Researcher: The target is the endoribonuclease YoeB from Lachnospiraceae, possibly just one domain of it, and the binder is a nanobody.

Target: MRNLMWQSDAWQEYLEFQSNKTMLKRINLLLKDVMRNGYDASYGKVELLKGDFTGYASIRIDQKNRIIFEADESMVVVIQCGNHYKDH

Starting nanobody: QVQLVESGGGLVQAGGSLRLSCAASGITLSDYDNGWYRQAPGKERELVAGIRQYLGSKYYADSVKGRFTISRDNAKNTVYLQMNSLKPEDTAVYYCAARDISRNYILYWGQGTQVTVSS

Co-folded model of the target and the binder:
Amino acid sequence: MRNLMWQSDAWQEYLEFQSNKTMLKRINLLLKDVMRNGYDASYGKVELLKGDFTGYASIRIDQKNRIIFEADESMVVVIQCGNHYKDH
Amino acid sequence: QVQLVESGGGLVQAGGSLRLSCAASGITLSDYDNGWYRQAPGKERELVAGIRQYLGSKYYADSVKGRFTISRDNAKNTVYLQMNSLKPEDTAVYYCAARDISRNYILYWGQGTQVTVSS
């Protein structure tokens, strides 16, 4: 299982979910899956990003919210956690 | 003030090589995602290669994989693009960029350097 690192702004976005227990449970399940499986995570839909975000991946929390991350064999780095990214 | 200055462009025959440099002042490149973009006449600017800030992962456009290599020298605050086996299709203005992808957006561009590959 990979270690999990948060970019500081992404951590603040994650903290915004503390009062939404359903959403928080989903986010934590998605993160556990990504920590175990990296880009092969299957619980949410992992998409490799394009354009300026090439090299990152997203995984859907719901219709509006995504986790943006990169991973290697030892680490997952969360760059965004919320509706900051717009899929184009 | 932030400044990114590209150098190393020029005219080269197909099959040749060039090395582009991008020296930064006013920012520390390792605090950002670093990338090389290119824009040919009449085309949209496209990402060519990049280095991710945290894991240092490198990525390349499919059209340049195996031919181009991005690197960074943190002591010199400089990012490089080694371009081998150049093709006429690589003719473009090449720009370096530094981007903070986490919040939305701090994006700095260099002025660009022309690369022209003749057949």
């Amino acid at each position: 299982m990979r270690n999990l690192m948060w970019q500081s702004d992404a951590w603040q976005e994650y903290l915004e979910f503390q009062s939404n227990k359903t959403m928080l449970k989903r986010i934590n399940l998605l993160l556990k899956d990504v920590m175990r499986n990296g880009y092969d995570a299957s619980y949410g839909k992992v998409e490799l990003l394009k354009g300026d975000f090439t090299g990152y991946a997203s995984i859907r929390i719901d219709q509006k919210n995504r986790i943006i991350f990169e991973a290697d064999e030892s680490m997952v780095v969360v760059i965004q956690c919320g509706n900051h990214y717009k899929d184009h | 003030q932030v400044q990114l200055v590209e150098s190393g462009g020029g005219l080269v025959q197909a099959g040749g090589s060039l090395r582009l440099s991008c020296a930064a002042s006013g920012i520390t490149l390792s605090d950002y995602d670093n990338g090389w973009y290119r824009q040919a006449p009449g085309k949209e600017r496209e990402l060519v290669a990049g280095i991710r800030q945290y894991l240092g992962s490198k990525y390349y456009a499919d059209s340049v994989k195996g031919r181009f290599t991005i690197s960074r020298d943190n002591a010199k605050n400089t990012v490089y693009l080694q371009m081998n086996s150049l093709k006429p299709e690589d003719t473009a203005v090449y720009y370096c960029a530094a981007r903070d992808i986490s919040r939305n957006y701090i994006l700095y561009w260099g002025q660009g350097t022309q690369v022209t590959v003749s057949s």

What is the site like?

Modeller: Numbering sequentially along each chain, with no antibody scheme, it includes the target's loop from G51 to Y56, strand residues such as M5, E70, V77 and I79, and a helix bearing D9, E13 and E16. The nanobody meets it mainly through CDR2 and CDR3. All structures and binding outcomes here come from a prediction model, and none is measured.

Researcher: What does R52E in the binder's CDR2 do?

Modeller: Predicted affinity falls sharply. The arginine hydrogen-bonds to the backbone of target T54 and rests against target Y56 and E70. With glutamate, no reliable binding pose emerges. It cannot donate that hydrogen bond, and its charge probably repels E70.

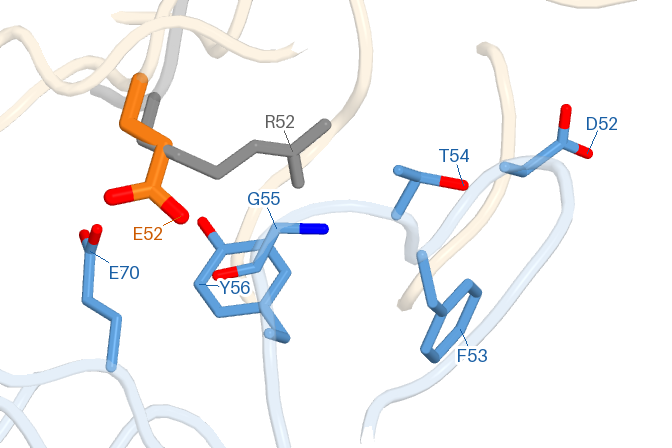
R52E laid onto the earlier design's pose near target T54, Y56 and E70, with the old side chain gray, the new one orange and target residues blue. The close-ups each come from a single predicted structure, whose polar contacts are dashed; the text goes by what most predictions agree on, which may be fewer bonds.

Researcher: And L55M/Y59E in CDR2 together with N104G in CDR3?

Modeller: That mutant's predicted affinity falls. Methionine keeps leucine's contacts with target E70, A71, D72, M75 and V77, but glutamate only grazes target T54 and G55, where tyrosine packs. Position 104 is marginal either way. Binder R99 also loses its salt bridge to target D52. No single mutation can be blamed, and the starting sequence remains the working design.

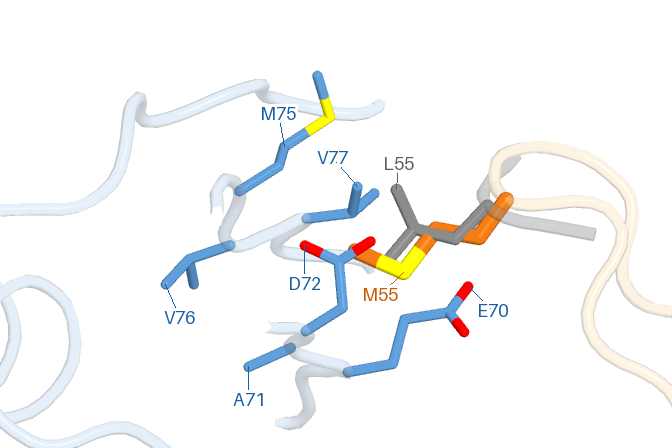
L55M beside target E70, A71, D72, M75 and V77.

Researcher: What about R99L in CDR3?

Modeller: Predicted affinity rises, and this becomes the working design. Leucine gives up the salt bridge to target D52 but still lies against that residue, while binder Y105 gains a hydrogen bond to it. Binder S102 slips off target Q7. The smaller side chain may let CDR3 settle in a way that outweighs the lost charge pair.

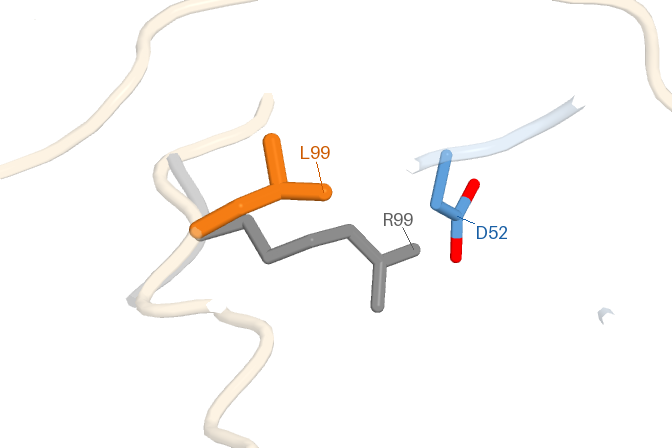
R99L next to target D52.

Researcher: How does L55T compare with that?

Modeller: It brings a large fall in predicted affinity. Threonine adds a hydrogen bond to target E70 but no longer packs against target A71 or V77. Elsewhere, binder S102 and R103 lose polar links to the target's helix. A short, polar side chain seems unable to replace leucine's nonpolar reach.

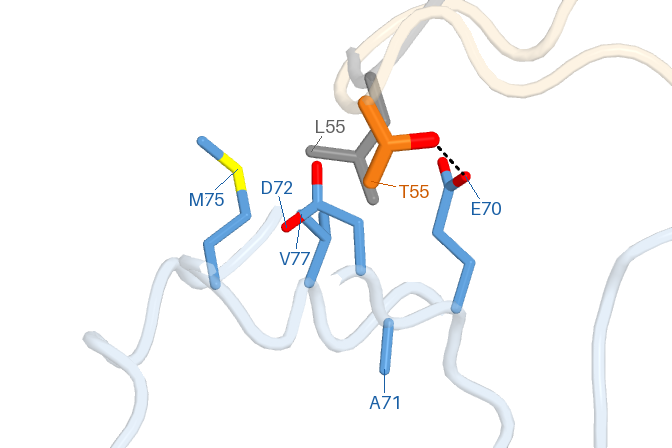
L55T with target E70, A71, M75 and V77.

Researcher: What happens with S57R, also in CDR2?

Modeller: Predicted affinity holds about level. Serine hydrogen-bonds to target E70, whereas arginine merely brushes E70, A71 and D72. It forms no salt bridge despite the nearby acids, so proximity to an opposite charge is apparently not enough. Serine stays.

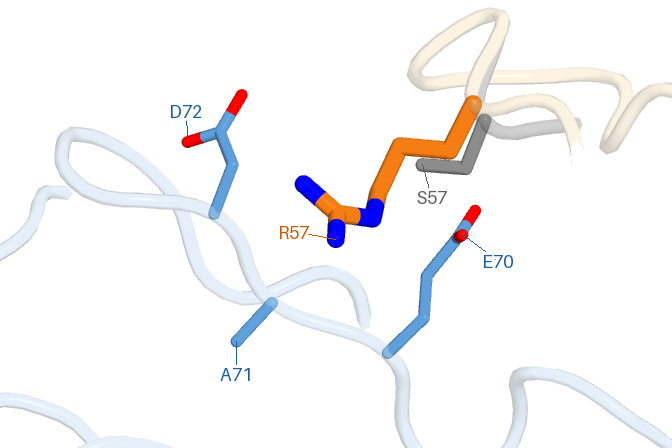
S57R near target E70, A71 and D72.

Researcher: And S102A in CDR3?

Modeller: There is no real change in predicted affinity. Serine's hydrogen bond to target D9 goes, while alanine touches target Q7 and bonds through the backbone to target H84. Binder R103 switches its salt bridge from target E16 to D9, and binder N104 bonds to target Q80. The gains and losses may cancel, and the mutation is not kept.

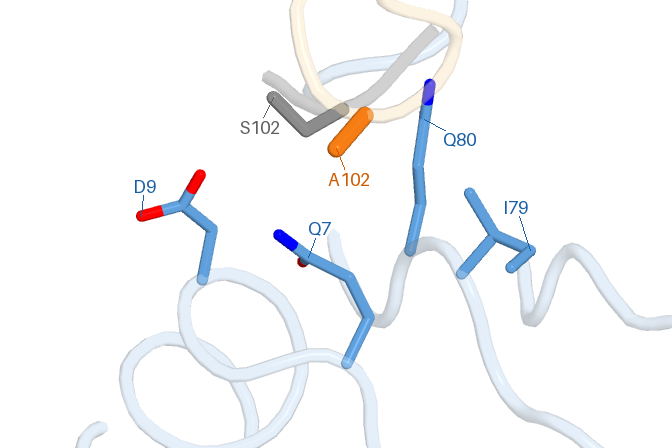
S102A among target Q7, D9 and Q80.

Researcher: What does its neighbour do as R103H?

Modeller: Predicted affinity is about the same. Arginine lies against target E13 and H84 and pairs with E16, while histidine just skims target D9. Binder N104 loses its bond to D9 too. These helix contacts may contribute little, perhaps because water competes for them. The working design keeps arginine.

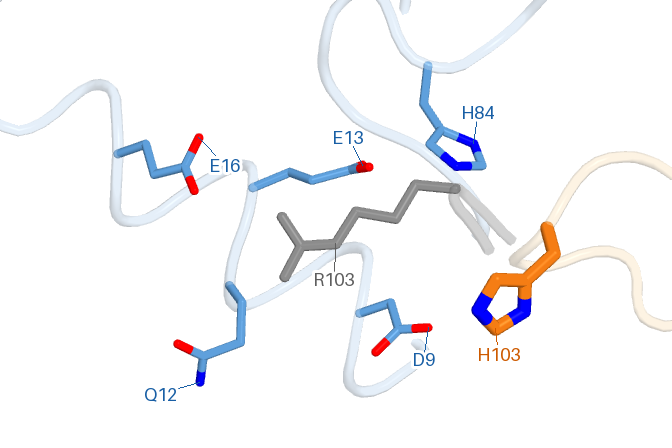
R103H with target D9, E13, E16 and H84.

Researcher: Back in CDR2, what about Y59F?

Modeller: It leaves predicted affinity essentially unchanged. Either ring rests on target T54, so the hydroxyl looks dispensable. Binder Y105 gains some packing against target D52, with no clear benefit. Tyrosine is retained.

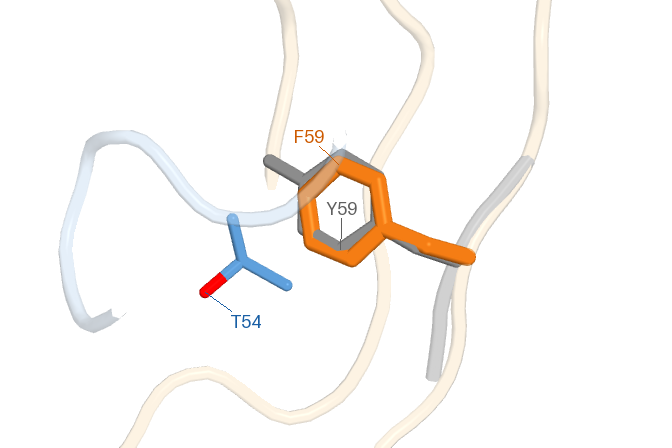
Y59F beside target T54.

Researcher: And L107I in CDR3?

Modeller: Predicted affinity rises, so I107 joins L99 in the working design. Leucine has no consistent target contact, and isoleucine hardly reaches target D52. However, binder Y105 now packs against target F53. The effect is plausibly indirect, with isoleucine's branching near the backbone helping to position the loop.

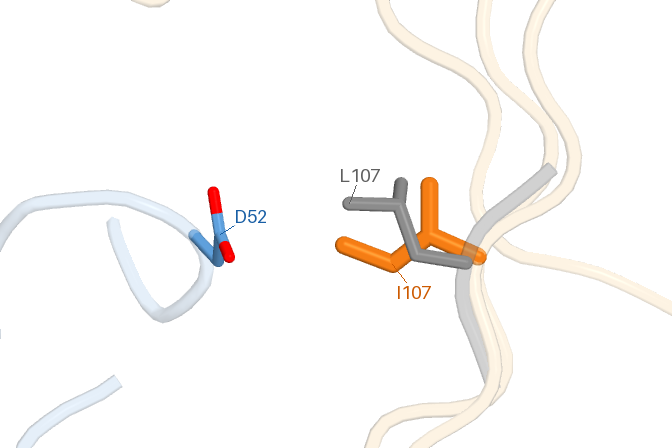
L107I near target D52.

Researcher: What comes of Y105N in the same loop?

Modeller: A fall in predicted affinity. Tyrosine hydrogen-bonds to target D52 and packs against target F53 and H88, while asparagine keeps only a glancing contact with F53. Binder S102 gains contact with target Q7, but binder R103 and N104 lose links to the helix. Asparagine is probably too short to do tyrosine's job.

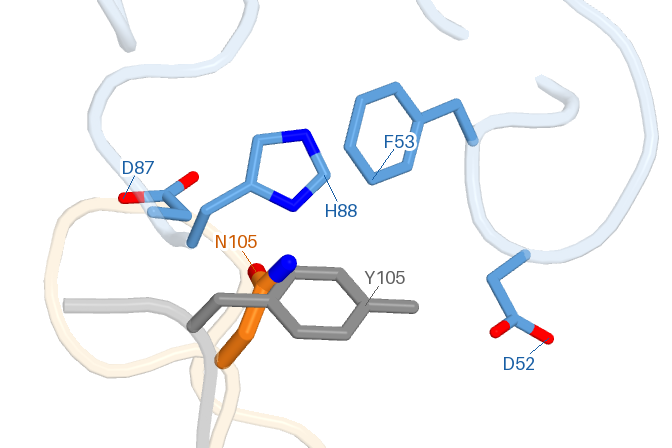
Y105N with target D52, F53 and H88.

Researcher: How about D33E in CDR1?

Modeller: Here predicted affinity falls. Both acids hydrogen-bond to target Y56 and pack against it, so the local contacts do not explain the result. Binder R103 and N104 lose their bonds to target E16 and D9, which could mean that the longer side chain nudges the pose.

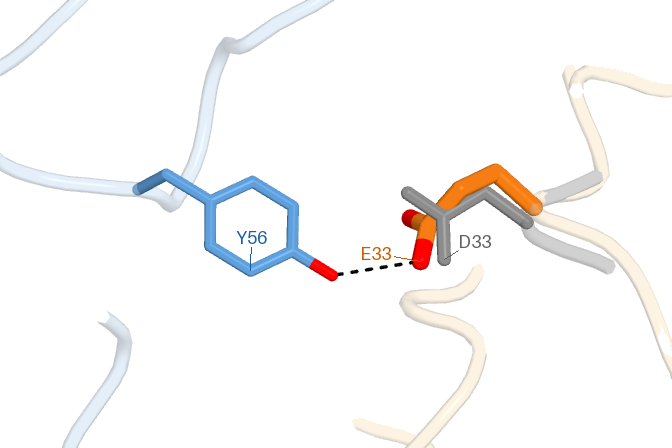
D33E beside target Y56.

Researcher: What does L99Y do?

Modeller: Predicted affinity falls below that of the working design. Tyrosine keeps leucine's contact with target D52 and adds target F53. Yet binder R52 comes away from target E70, and binder R103 from target E13 and E16. The ring may be too bulky to fit without displacing other residues.

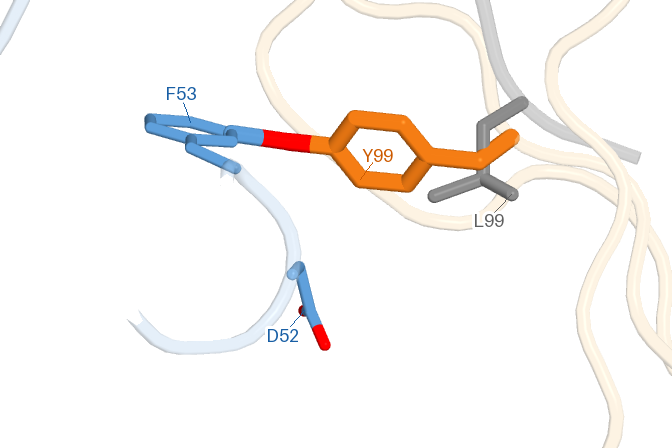
L99Y with target D52 and F53.

Researcher: And Y54F/G56L/I101P, spanning CDR2 and CDR3?

Modeller: For this mutant predicted affinity rises, and all three mutations enter the working design. Phenylalanine covers target M5, Q7 and V77, as tyrosine does. Position 56 has no stable contact before or after. Proline preserves isoleucine's packing on target F53, Y56 and I79 and the backbone hydrogen bond to target Q80. Binder S102 gains packing on target D9, while binder D33 loses its packing on target Y56. Proline might stiffen the loop, and phenylalanine might suit a largely nonpolar patch, but their effects cannot be separated from each other or from G56L.

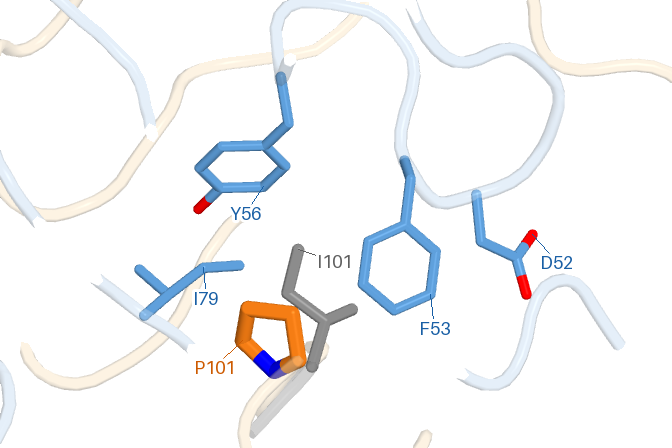
I101P against target F53, Y56 and I79.

Researcher: What happens with R52D in the binder?

Modeller: Predicted affinity falls steeply. In the working design, the arginine bonds to the backbone of target D52 and T54 and lies along target Y56 and E70. Aspartate, like glutamate, yields no dependable pose. Both results suggest that an acid is a poor substitute for a long, positively charged hydrogen-bond donor here.

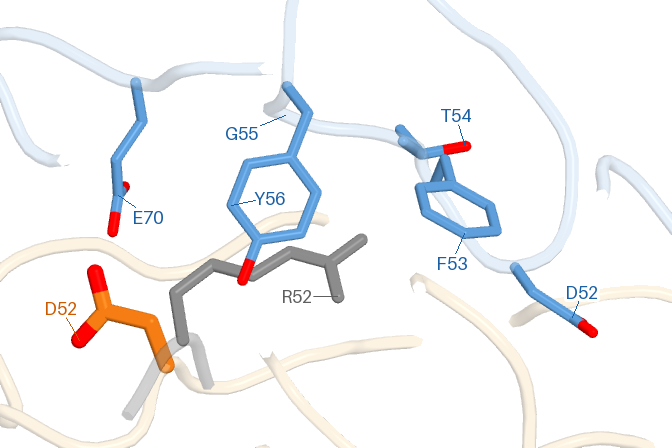
R52D laid onto the earlier design's pose, near target D52, T54, Y56 and E70.

Researcher: And Y105F?

Modeller: Removing that hydroxyl makes predicted affinity fall. Phenylalanine packs against target F53 and D52 but cannot make tyrosine's hydrogen bond to D52. Together with Y105N, this suggests that the position needs a polar tip held at the reach of a ring.

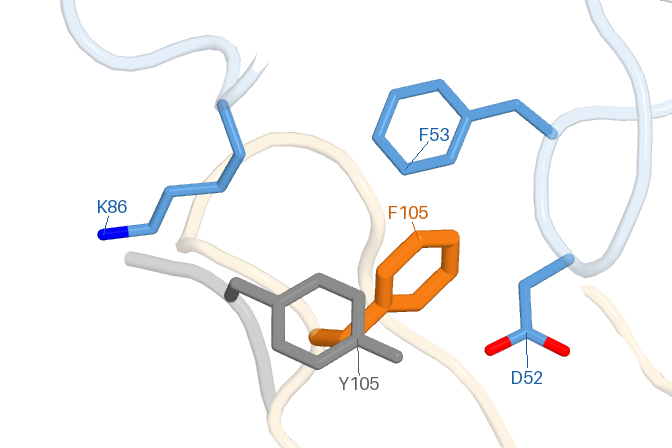
Y105F beside target D52 and F53.

Researcher: What about L55R?

Modeller: The fall in predicted affinity is large. Leucine lies across target E70, A71, D72, M75 and V77, whereas the arginine mutant has no trustworthy pose, so its contacts cannot be read. Despite the two acids, this patch seems to prefer a nonpolar side chain, consistent with L55T.

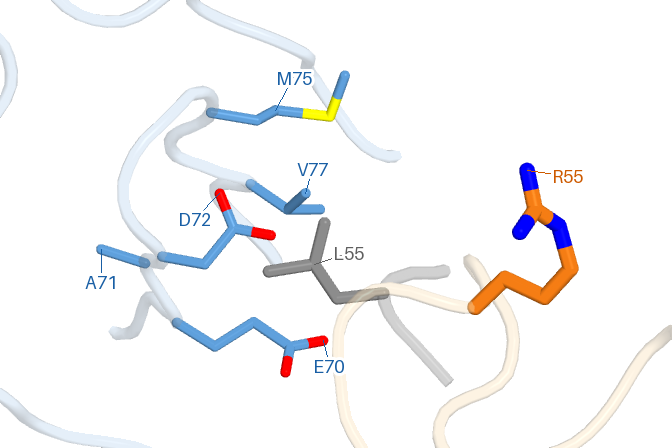
L55R with target E70, D72, M75 and V77.

Researcher: And L99R, restoring the starting residue?

Modeller: Predicted affinity falls a long way. Arginine packs on target D52, as leucine does, and restores the salt bridge. Binder D33 and Y37 gain packing too, but binder R103 and N104 lose their hold on the helix. As with tyrosine, a larger side chain seems to disturb the wider fit. Those helix contacts are unlikely to be the whole explanation, since R103H loses them with little effect.

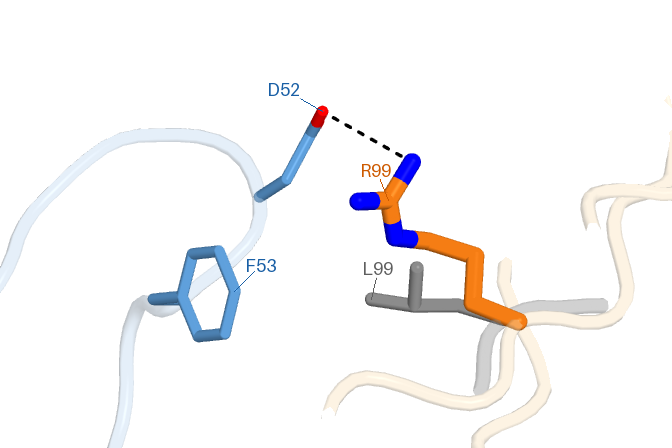
L99R near target D52 and F53.

Researcher: Which design comes out best overall?

Modeller: The working design, carrying Y54F/G56L/R99L/I101P/L107I. Its predicted affinity is far above that of the start, and its interface is modelled with confidence.

Final nanobody: QVQLVESGGGLVQAGGSLRLSCAASGITLSDYDNGWYRQAPGKERELVAGIRQFLLSKYYADSVKGRFTISRDNAKNTVYLQMNSLKPEDTAVYYCAALDPSRNYIIYWGQGTQVTVSS

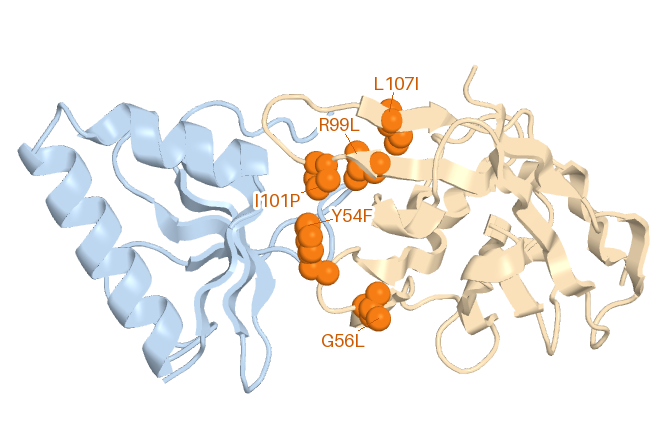
The whole final complex, with the target pale blue, the binder pale orange and side chains that differ from the start as orange spheres.

Researcher: So what does this target want from a binder?

Modeller: The predictions favor arginine at binder position 52, bonding to the target's loop backbone, and leucine at 55, reaching target A71, M75 and V77. Around target D52 and F53, they favor leucine at binder 99 and tyrosine at 105, with isoleucine at 107 probably in support. Aspartate at binder 33 suits target Y56 better than glutamate. Binder F54 and P101 cover the largely nonpolar surface around target M5, V77, F53 and I79, though they are favored only as a set with L56. Binder positions 57, 59, 102 and 103 each tolerate the single mutation tried there.

The predictions argue against acids at binder 52, threonine or arginine at 55, arginine or tyrosine at 99, and losing the hydroxyl at 105. Although the site is rich in acids, adding arginine at 55, 57 or 99 brings no predicted gain. A snug fit and well-placed hydrogen bonds appear to matter more than extra positive charge.